The target is a protein from Halobacteriovoraceae annotated as containing a putative zinc finger/thioredoxin domain. Its site lies in the C-terminal part of the chain, where strands and loops present hydrophobic side chains among several lysines.

Target sequence: MSELGVGKEIVTNCSKCSLELAHIIEVMENPTTPLRVKCKTCGSSHKFKVKKAAKAKTTRTRKPRVSSEQKLLNNWEEAMAKAKGETQKYSIKEKFEIGEIVDHPKFGIGVVGKALDANKIEVIFKTSLKVLMHNK

Starting design, a helical minibinder of 79 residues: SEIARLIIEFVDEFERRYGKEIAEDLKEYLRYRRRRARGNFSRRELRDIAEDFRYIVYEYAEEGGYELMRIVRRIRRLL

Predicted starting complex, target first:
């Protein structure tokens, strides 16, 4: 569970090598984000570049460690572990209860997580959270 | 009627974008509602159907969802 720190290794893209290689952290920008890294392969020191996460770094709480995709998968896995009953084919006309497993022809296997109203359910799929009609 | 034509148009466009299997569920939903209707759909029933269509477009949102929503808006304007 050790976090990043000066002297720790991190795998990131080396600007000079144009490959994802191990680097030694030289300077931290904040407790969780490196500022400068040194490539262990070529020895060059360059700024730590985060492909996409740089846009979301200024949060007021603990920084996210898990991508949005991984959060959804974790959520799905937890829901599947608690789910009960046999997998049922999803249909707009059928009534589903919280905890039941549905097989949607487009979205795949999901678990009913919430009943939003008499005709709407929130279903947890591997890659998405969808609100679907039911009992109509 | 014009609304009936638009409903058919919505279903046809939905099937074109998402395929027959997914569209069959929508068609069965409409057949079921028609069997429960006393004669033709009432204005209230048509409003419910239009709202259901809006929800379906929202959940399937892809590049083509704009065209489906355009049909829904045309239906709603007639109601």
């Amino acid at each position: 569970m050790s976090e990043l720190g000066v002297g720790k290794e991190i795998v990131t893209n080396c600007s000079k090598c144009s490959l994802e290689l191990a680097h030694i952290i030289e300077v931290m920008e904040n407790p969780t984000t490196p500022l400068r890294v040194k490539c262990k392969t070529c020895g060059s020191s360059h700024k730590f570049k985060v492909k996409k996460a740089a846009k979301a770094k200024t949060t007021r709480t603990r920084k996210p460690r898990v991508s949005s995709e991984q959060k959804l998968l974790n959520n799905w896995e937890e829901a599947m572990a608690k789910a009960k009953g046999e997998t049922q084919k999803y249909s707009i006309k059928e009534k589903f209860e919280i905890g039941e497993i549905v097989d949607h022809p487009k979205f795949g296997i999901g678990v009913v997580g919430k009943a939003l109203d008499a005709n709407k359910i929130e279903v947890i799929f591997k890659t998405s959270l969808k609100v679907l009609m039911h009992n109509k | 009627s014009e609304i009936a034509r638009l409903i058919i148009e919505f279903v046809d466009e939905f099937e074109r974008r998402y395929g027959k299997e997914i569209a069959e569920d929508l068609k069965e939903y409409l057949r079921y509602r028609r069997r429960r209707a006393r004669g033709n759909f009432s204005r209230r029933e048509l409003r419910d159907i239009a709202e259901d269509f809006r929800y379906i477009v929202y959940e399937y949102a892809e590049e083509g969802g704009y065209e489906l929503m355009r049909i829904v808006r045309r239906i709603r304007r007639l109601l």

All structures and effects on binding described here are computed, and none was measured at the bench. Each candidate is made from the best design so far, called the parent, and compared with it. Changes always refer to binder residues.

What does D25L/I56P/E59R do to the starting design?

Prediction: The candidate underperforms in silico and is dropped. In the parent, binder D25 hydrogen-bonds to target S91 and the I92 backbone, while binder I56 rests against target M133. The candidate has no reliable pose. Leucine cannot make those hydrogen bonds, proline may disrupt helix 3, and arginine may repel the target's lysines, but these effects cannot be separated.

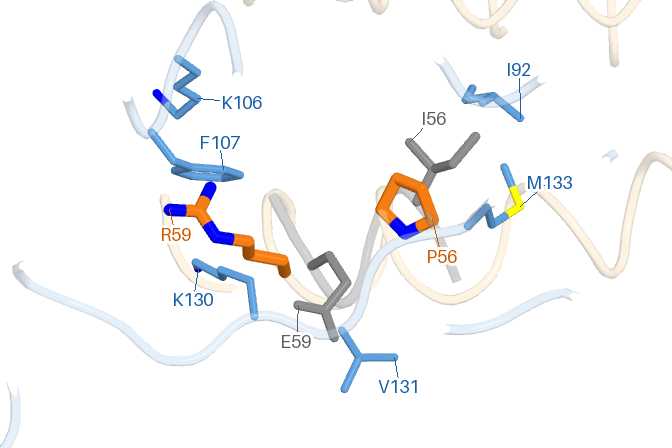
E59R and I56P are shown near target I92, F107, K130 and M133, with old side chains gray, new ones orange and target residues blue. Only one of the repeated predictions is pictured each time, with dashes for its possible hydrogen bonds; the text goes by what most predictions agree on, which may be fewer bonds.

How does E59V fare alone?

Prediction: The predicted effect is strongly positive, and this candidate becomes the parent. Binder E59 made a backbone hydrogen bond to target K130. With valine, the pose shifts and the side chain sits against target F107 and L132, a hydrophobic patch that probably suits a small nonpolar group better than a charge.

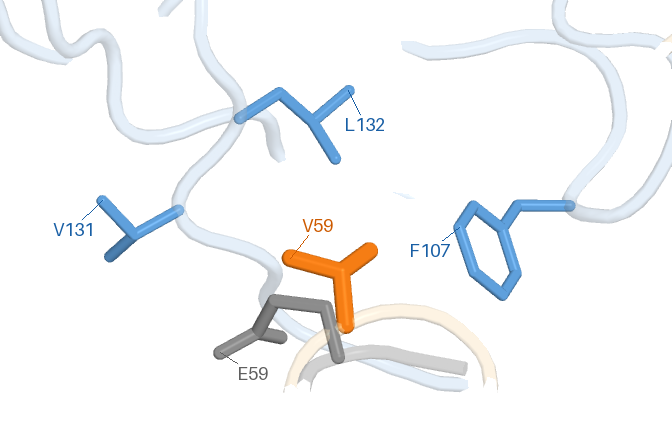
E59V is shown with target F107, V131 and L132.

What follows from E28Q/Y55I/Y60T?

Prediction: These changes are predicted to weaken binding greatly, so the parent stays. Binder E28 touched target K93, binder Y55 covered target K120, V131 and M133, and binder Y60 hydrogen-bonded to target H104. Losing two aromatic rings may remove too much packing, although the new complex is too uncertain to inspect.

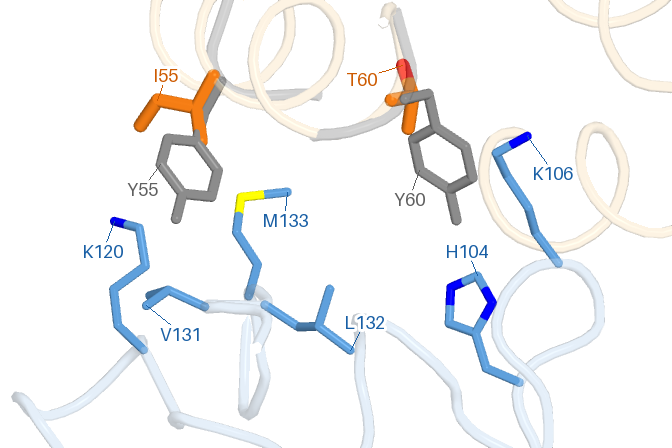
Y55I and Y60T appear beside target H104, K106, V131 and M133.

What about E21L/I22E/Y60E?

Prediction: It underperforms by a wide margin in silico and is set aside. Binder E21 and I22 lay against target P105, and binder Y60 against target H104 and K106. No dependable placement emerges, perhaps because all these contacts with one loop are altered together.

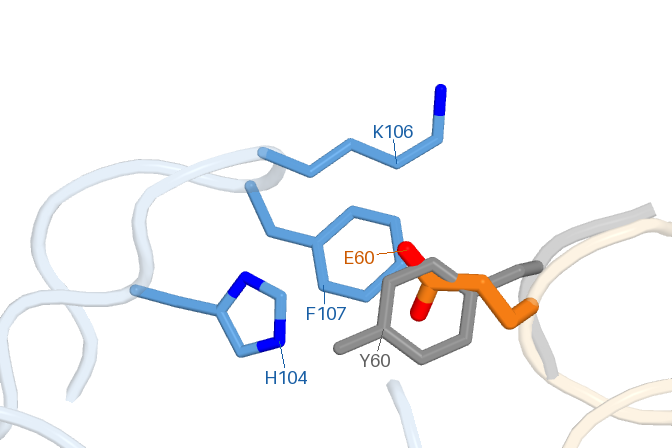
Y60E is drawn with target H104, K106 and F107.

How does D25E/Y32K/G65D compare?

Prediction: The predicted effect is strongly negative, and the parent is kept. Binder D25 bonded to target S91 and I92, binder Y32 touched target K136, and the binder's loop residue G65 had no steady partner. Repulsion between lysines or a strained loop could contribute, but there is no trustworthy pose to check.

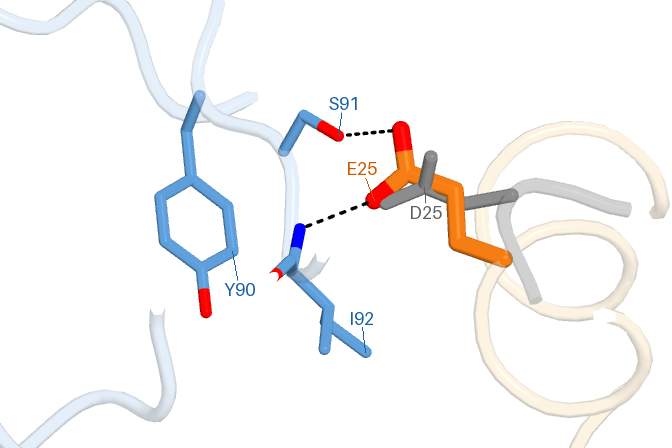
D25E is shown near target Y90, S91 and I92.

And I22V/D25E?

Prediction: Predicted binding is essentially unchanged, so the parent remains. Binder V22 keeps the contact with target P105 and adds K106. Binder E25 touches target Y90 and I92 but loses the aspartate's hydrogen bonds, and the contacts of binder E28 with target K93 and binder Y29 with target K136 disappear. D25E is tolerable in this company, suggesting that it does not alone explain the previous result.

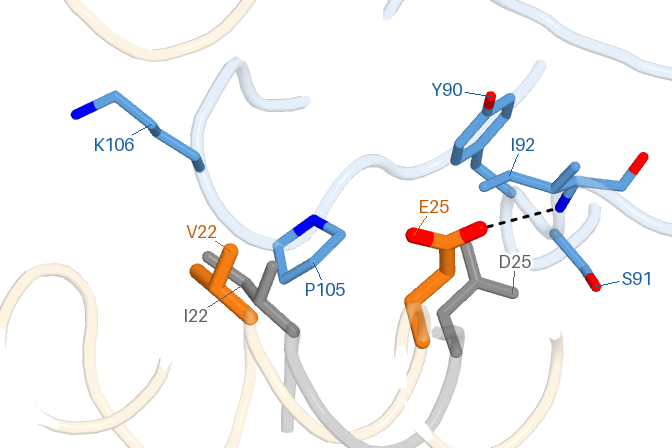
D25E and I22V appear with target Y90, I92, P105 and K106.

What is the effect of Y32H/Y60T?

Prediction: The pair outperforms the parent in silico and is carried forward. Binder residue 32 switches from target K136 to K93. Binder T60 still touches target K106 but gives up the tyrosine's packing and hydrogen bond with target H104. That bond appears dispensable, though the contacts do not reveal which change brings the gain.

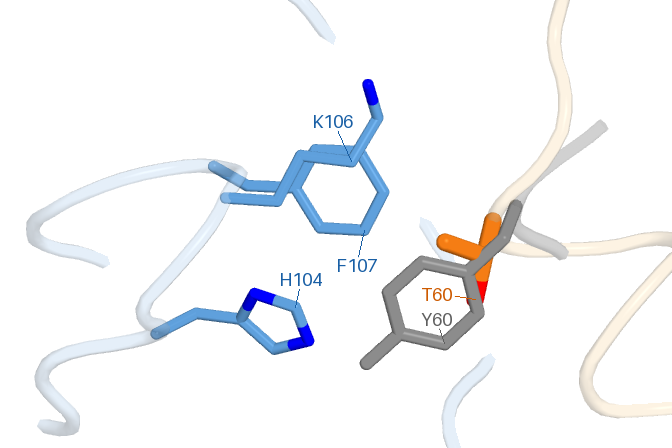
Y60T is shown beside target H104, K106 and F107.

What happens with V59F?

Prediction: This change is predicted to weaken binding sharply and is discarded. Binder V59 fitted against target F107, whereas the phenylalanine candidate cannot be placed with confidence. Both side chains are hydrophobic, so the ring is probably too bulky for the space.

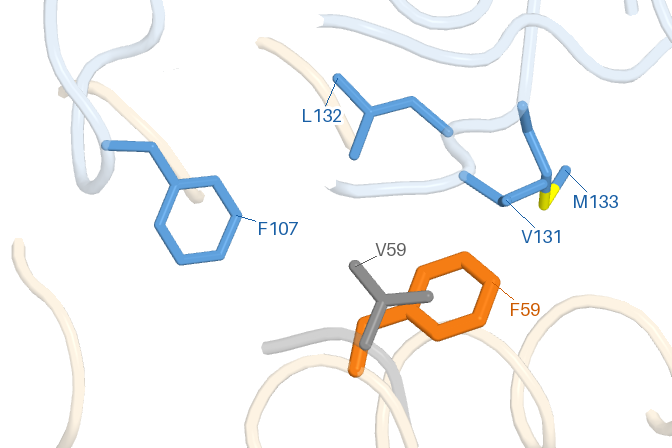
V59F is drawn with target F107, V131, L132 and M133.

How does R35K/R36K/V59K perform?

Prediction: It underperforms heavily in silico, leaving the parent in place. Binder R35 had no stable contact and binder R36 only grazed target K136. Replacing valine with a long, charged lysine beside target F107 is a plausible cause, but the pose is unresolved and the arginine changes may also matter.

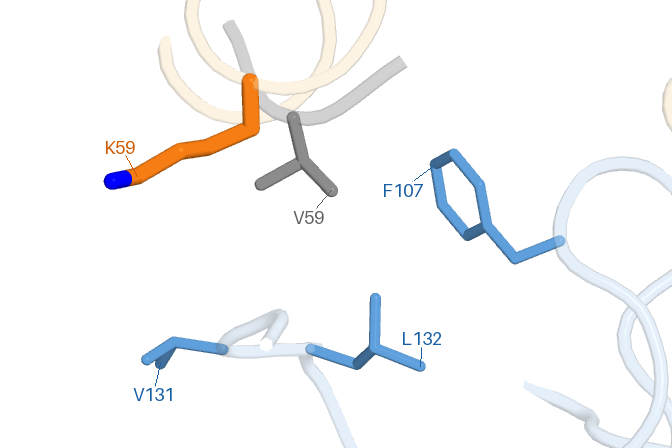
V59K appears near target F107, V131 and L132.

What does Y55G do?

Prediction: The predicted effect is large and negative, so tyrosine stays. Binder Y55 spread across target K120, V131 and M133 and hydrogen-bonded to the V131 backbone. Glycine removes the whole side chain and may loosen helix 3, which could explain why no convincing complex forms in the model.

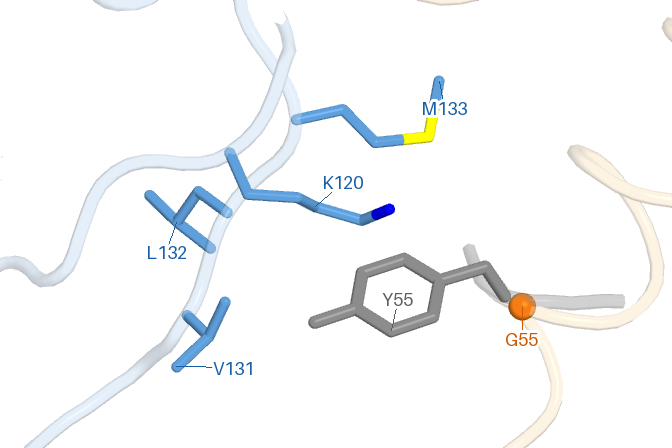
Y55G is shown with target K120, V131, L132 and M133.

What comes of R35Y?

Prediction: It is predicted to weaken binding substantially and is not kept. Binder R35 had no persistent contact with the target, yet the tyrosine candidate lacks a reliable pose. The contacts do not explain this result.

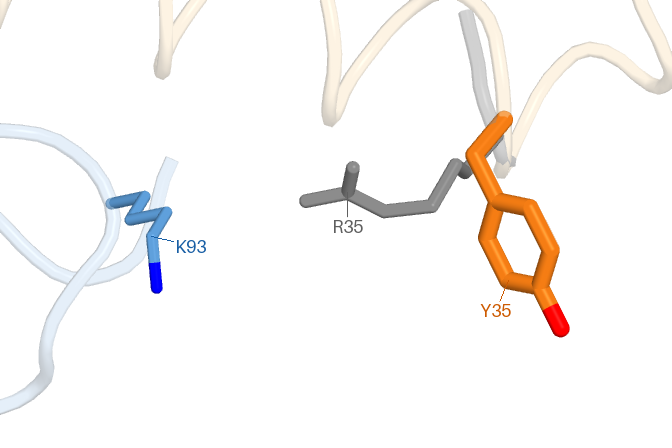
R35Y is drawn with target K93.

How does the design respond to E28P/R36E?

Prediction: The candidate underperforms severely in silico and is dropped. Binder E28 leaned on target K93, and binder R36 brushed target K136. Proline may distort helix 2, and the charge reversal could add to the loss, but the resulting arrangement is uncertain.

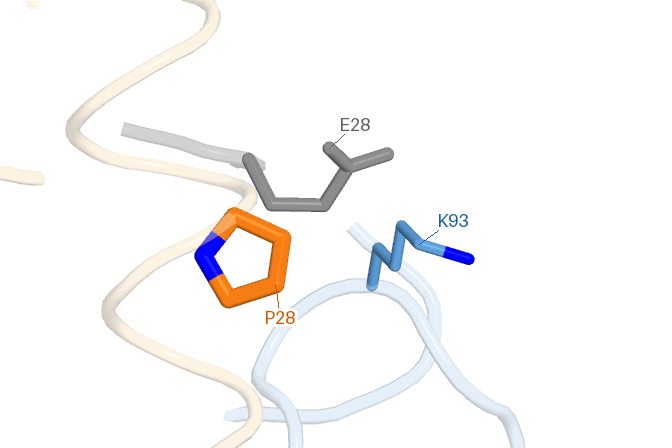
E28P is shown near target K93.

What about R44Y/Y55F/T60Y?

Prediction: Together these changes are predicted to strengthen binding, giving a new parent. Binder F55 loses the hydroxyl's hydrogen bond but keeps the ring's contacts and adds target L132. Binder Y60 regains its bond to target H104, while binder residue 44 has no steady contact before or after. Elsewhere, binder E28 gains a salt bridge with target K93, binder R35 brings a like charge near that lysine, and binder D25 loses its bond to target S91. No single change can take the credit.

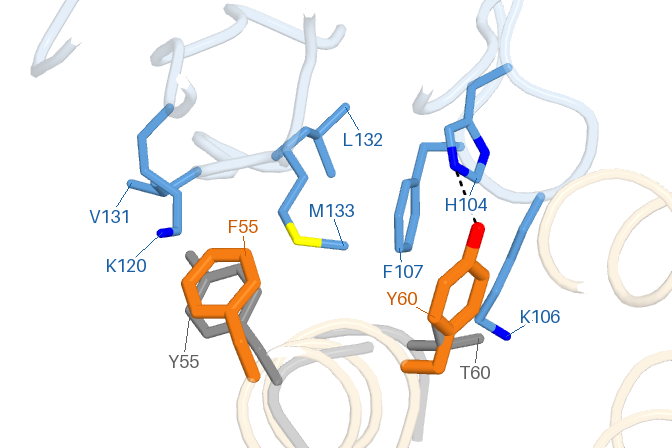
Y55F and T60Y appear with target H104, K106, V131, L132 and M133.

What does E28P do by itself?

Prediction: Its predicted effect is strongly negative, and the parent stands. Proline loses both the packing and the salt bridge with target K93. Binder Y29 also leaves target K136, although binder D25 recovers its bond to target S91. The lost charge pair, a distorted helix 2, or both could be responsible.

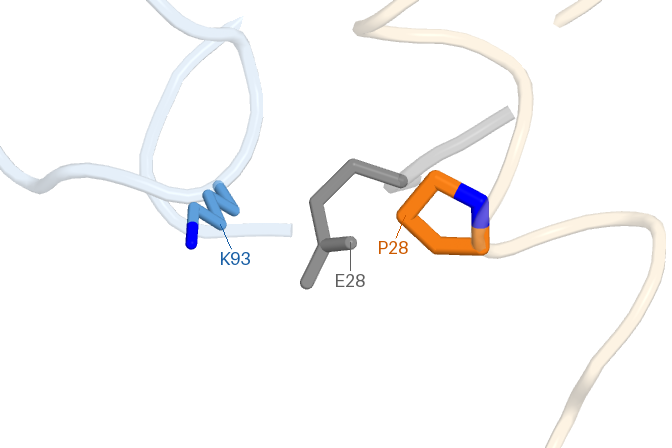
E28P is drawn beside target K93.

How does E21I/E28V/Y29E fare?

Prediction: It greatly underperforms the parent in silico and is rejected. Binder I21 still meets target P105, and binder E29 still meets target I92 and K136, but binder V28 no longer engages target K93. Binder D48 also loses its salt bridge with target K136, while binder E62 gains one with target K130. The result fits a useful role for E28 without isolating it.

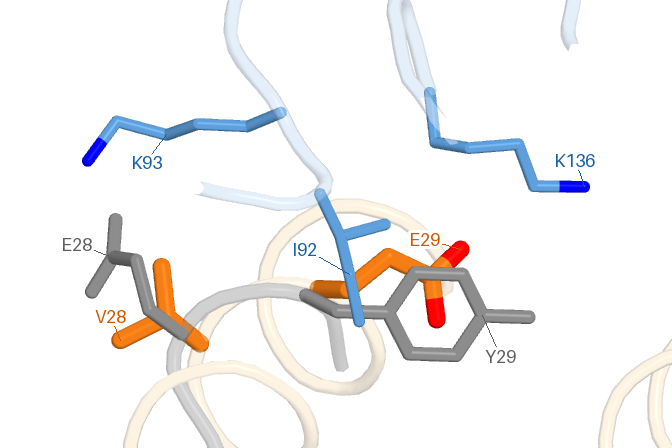
Y29E and E28V are shown with target I92, K93 and K136.

What is the effect of Y18F/F55Y/I56L?

Prediction: The predicted effect is positive, and all three changes are kept. Binder L56 retains the contact with target M133 and also reaches I92. Binder Y55 trades its contact with target L132 for the hydrogen bond to the V131 backbone, and binder residue 18 remains without a steady partner. Leucine's wider hydrophobic reach may help, but it is not tested alone.

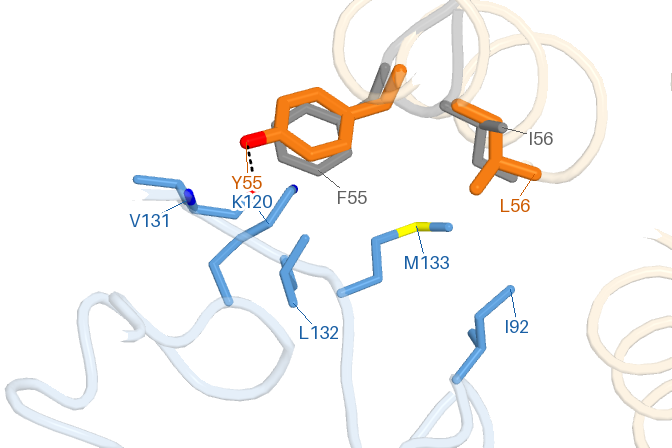
F55Y and I56L appear with target I92, K120, V131, L132 and M133.

This last candidate is the best overall. It carries Y18F/Y32H/R44Y/I56L/E59V relative to the start, far outperforms it in silico, and has a confidently modelled interface.

Final sequence: SEIARLIIEFVDEFERRFGKEIAEDLKEYLRHRRRRARGNFSRYELRDIAEDFRYLVYVYAEEGGYELMRIVRRIRRLL

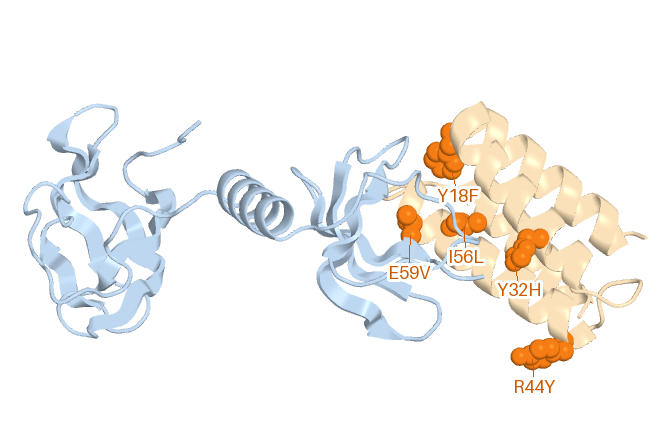
The whole final complex is shown with the target pale blue, the binder pale orange and the side chains that differ from the start as orange spheres.

Against this target, the predictions favor a hydrophobic face on binder helix 3. The clearest preference is a small nonpolar side chain, valine, at binder position 59 against target F107. Position 55 suits an aromatic ring, tyrosine or phenylalanine, over target K120, V131 and M133, and position 56 suits leucine or isoleucine beside target M133. Binder position 60 can hold tyrosine or threonine next to target K106.

Around that face, the favored designs offer acidic side chains: binder D25 to the target I92 backbone, binder E28 to target K93, binder D48 and D52 to target K136, and binder E62 to target K130. The last three are supported only by modelled contacts. The predictions argue against bulk or charge at binder position 59, glycine at 55, proline in the interface helices, and tyrosine at 35, where a position with little visible contact still affects the computed outcome.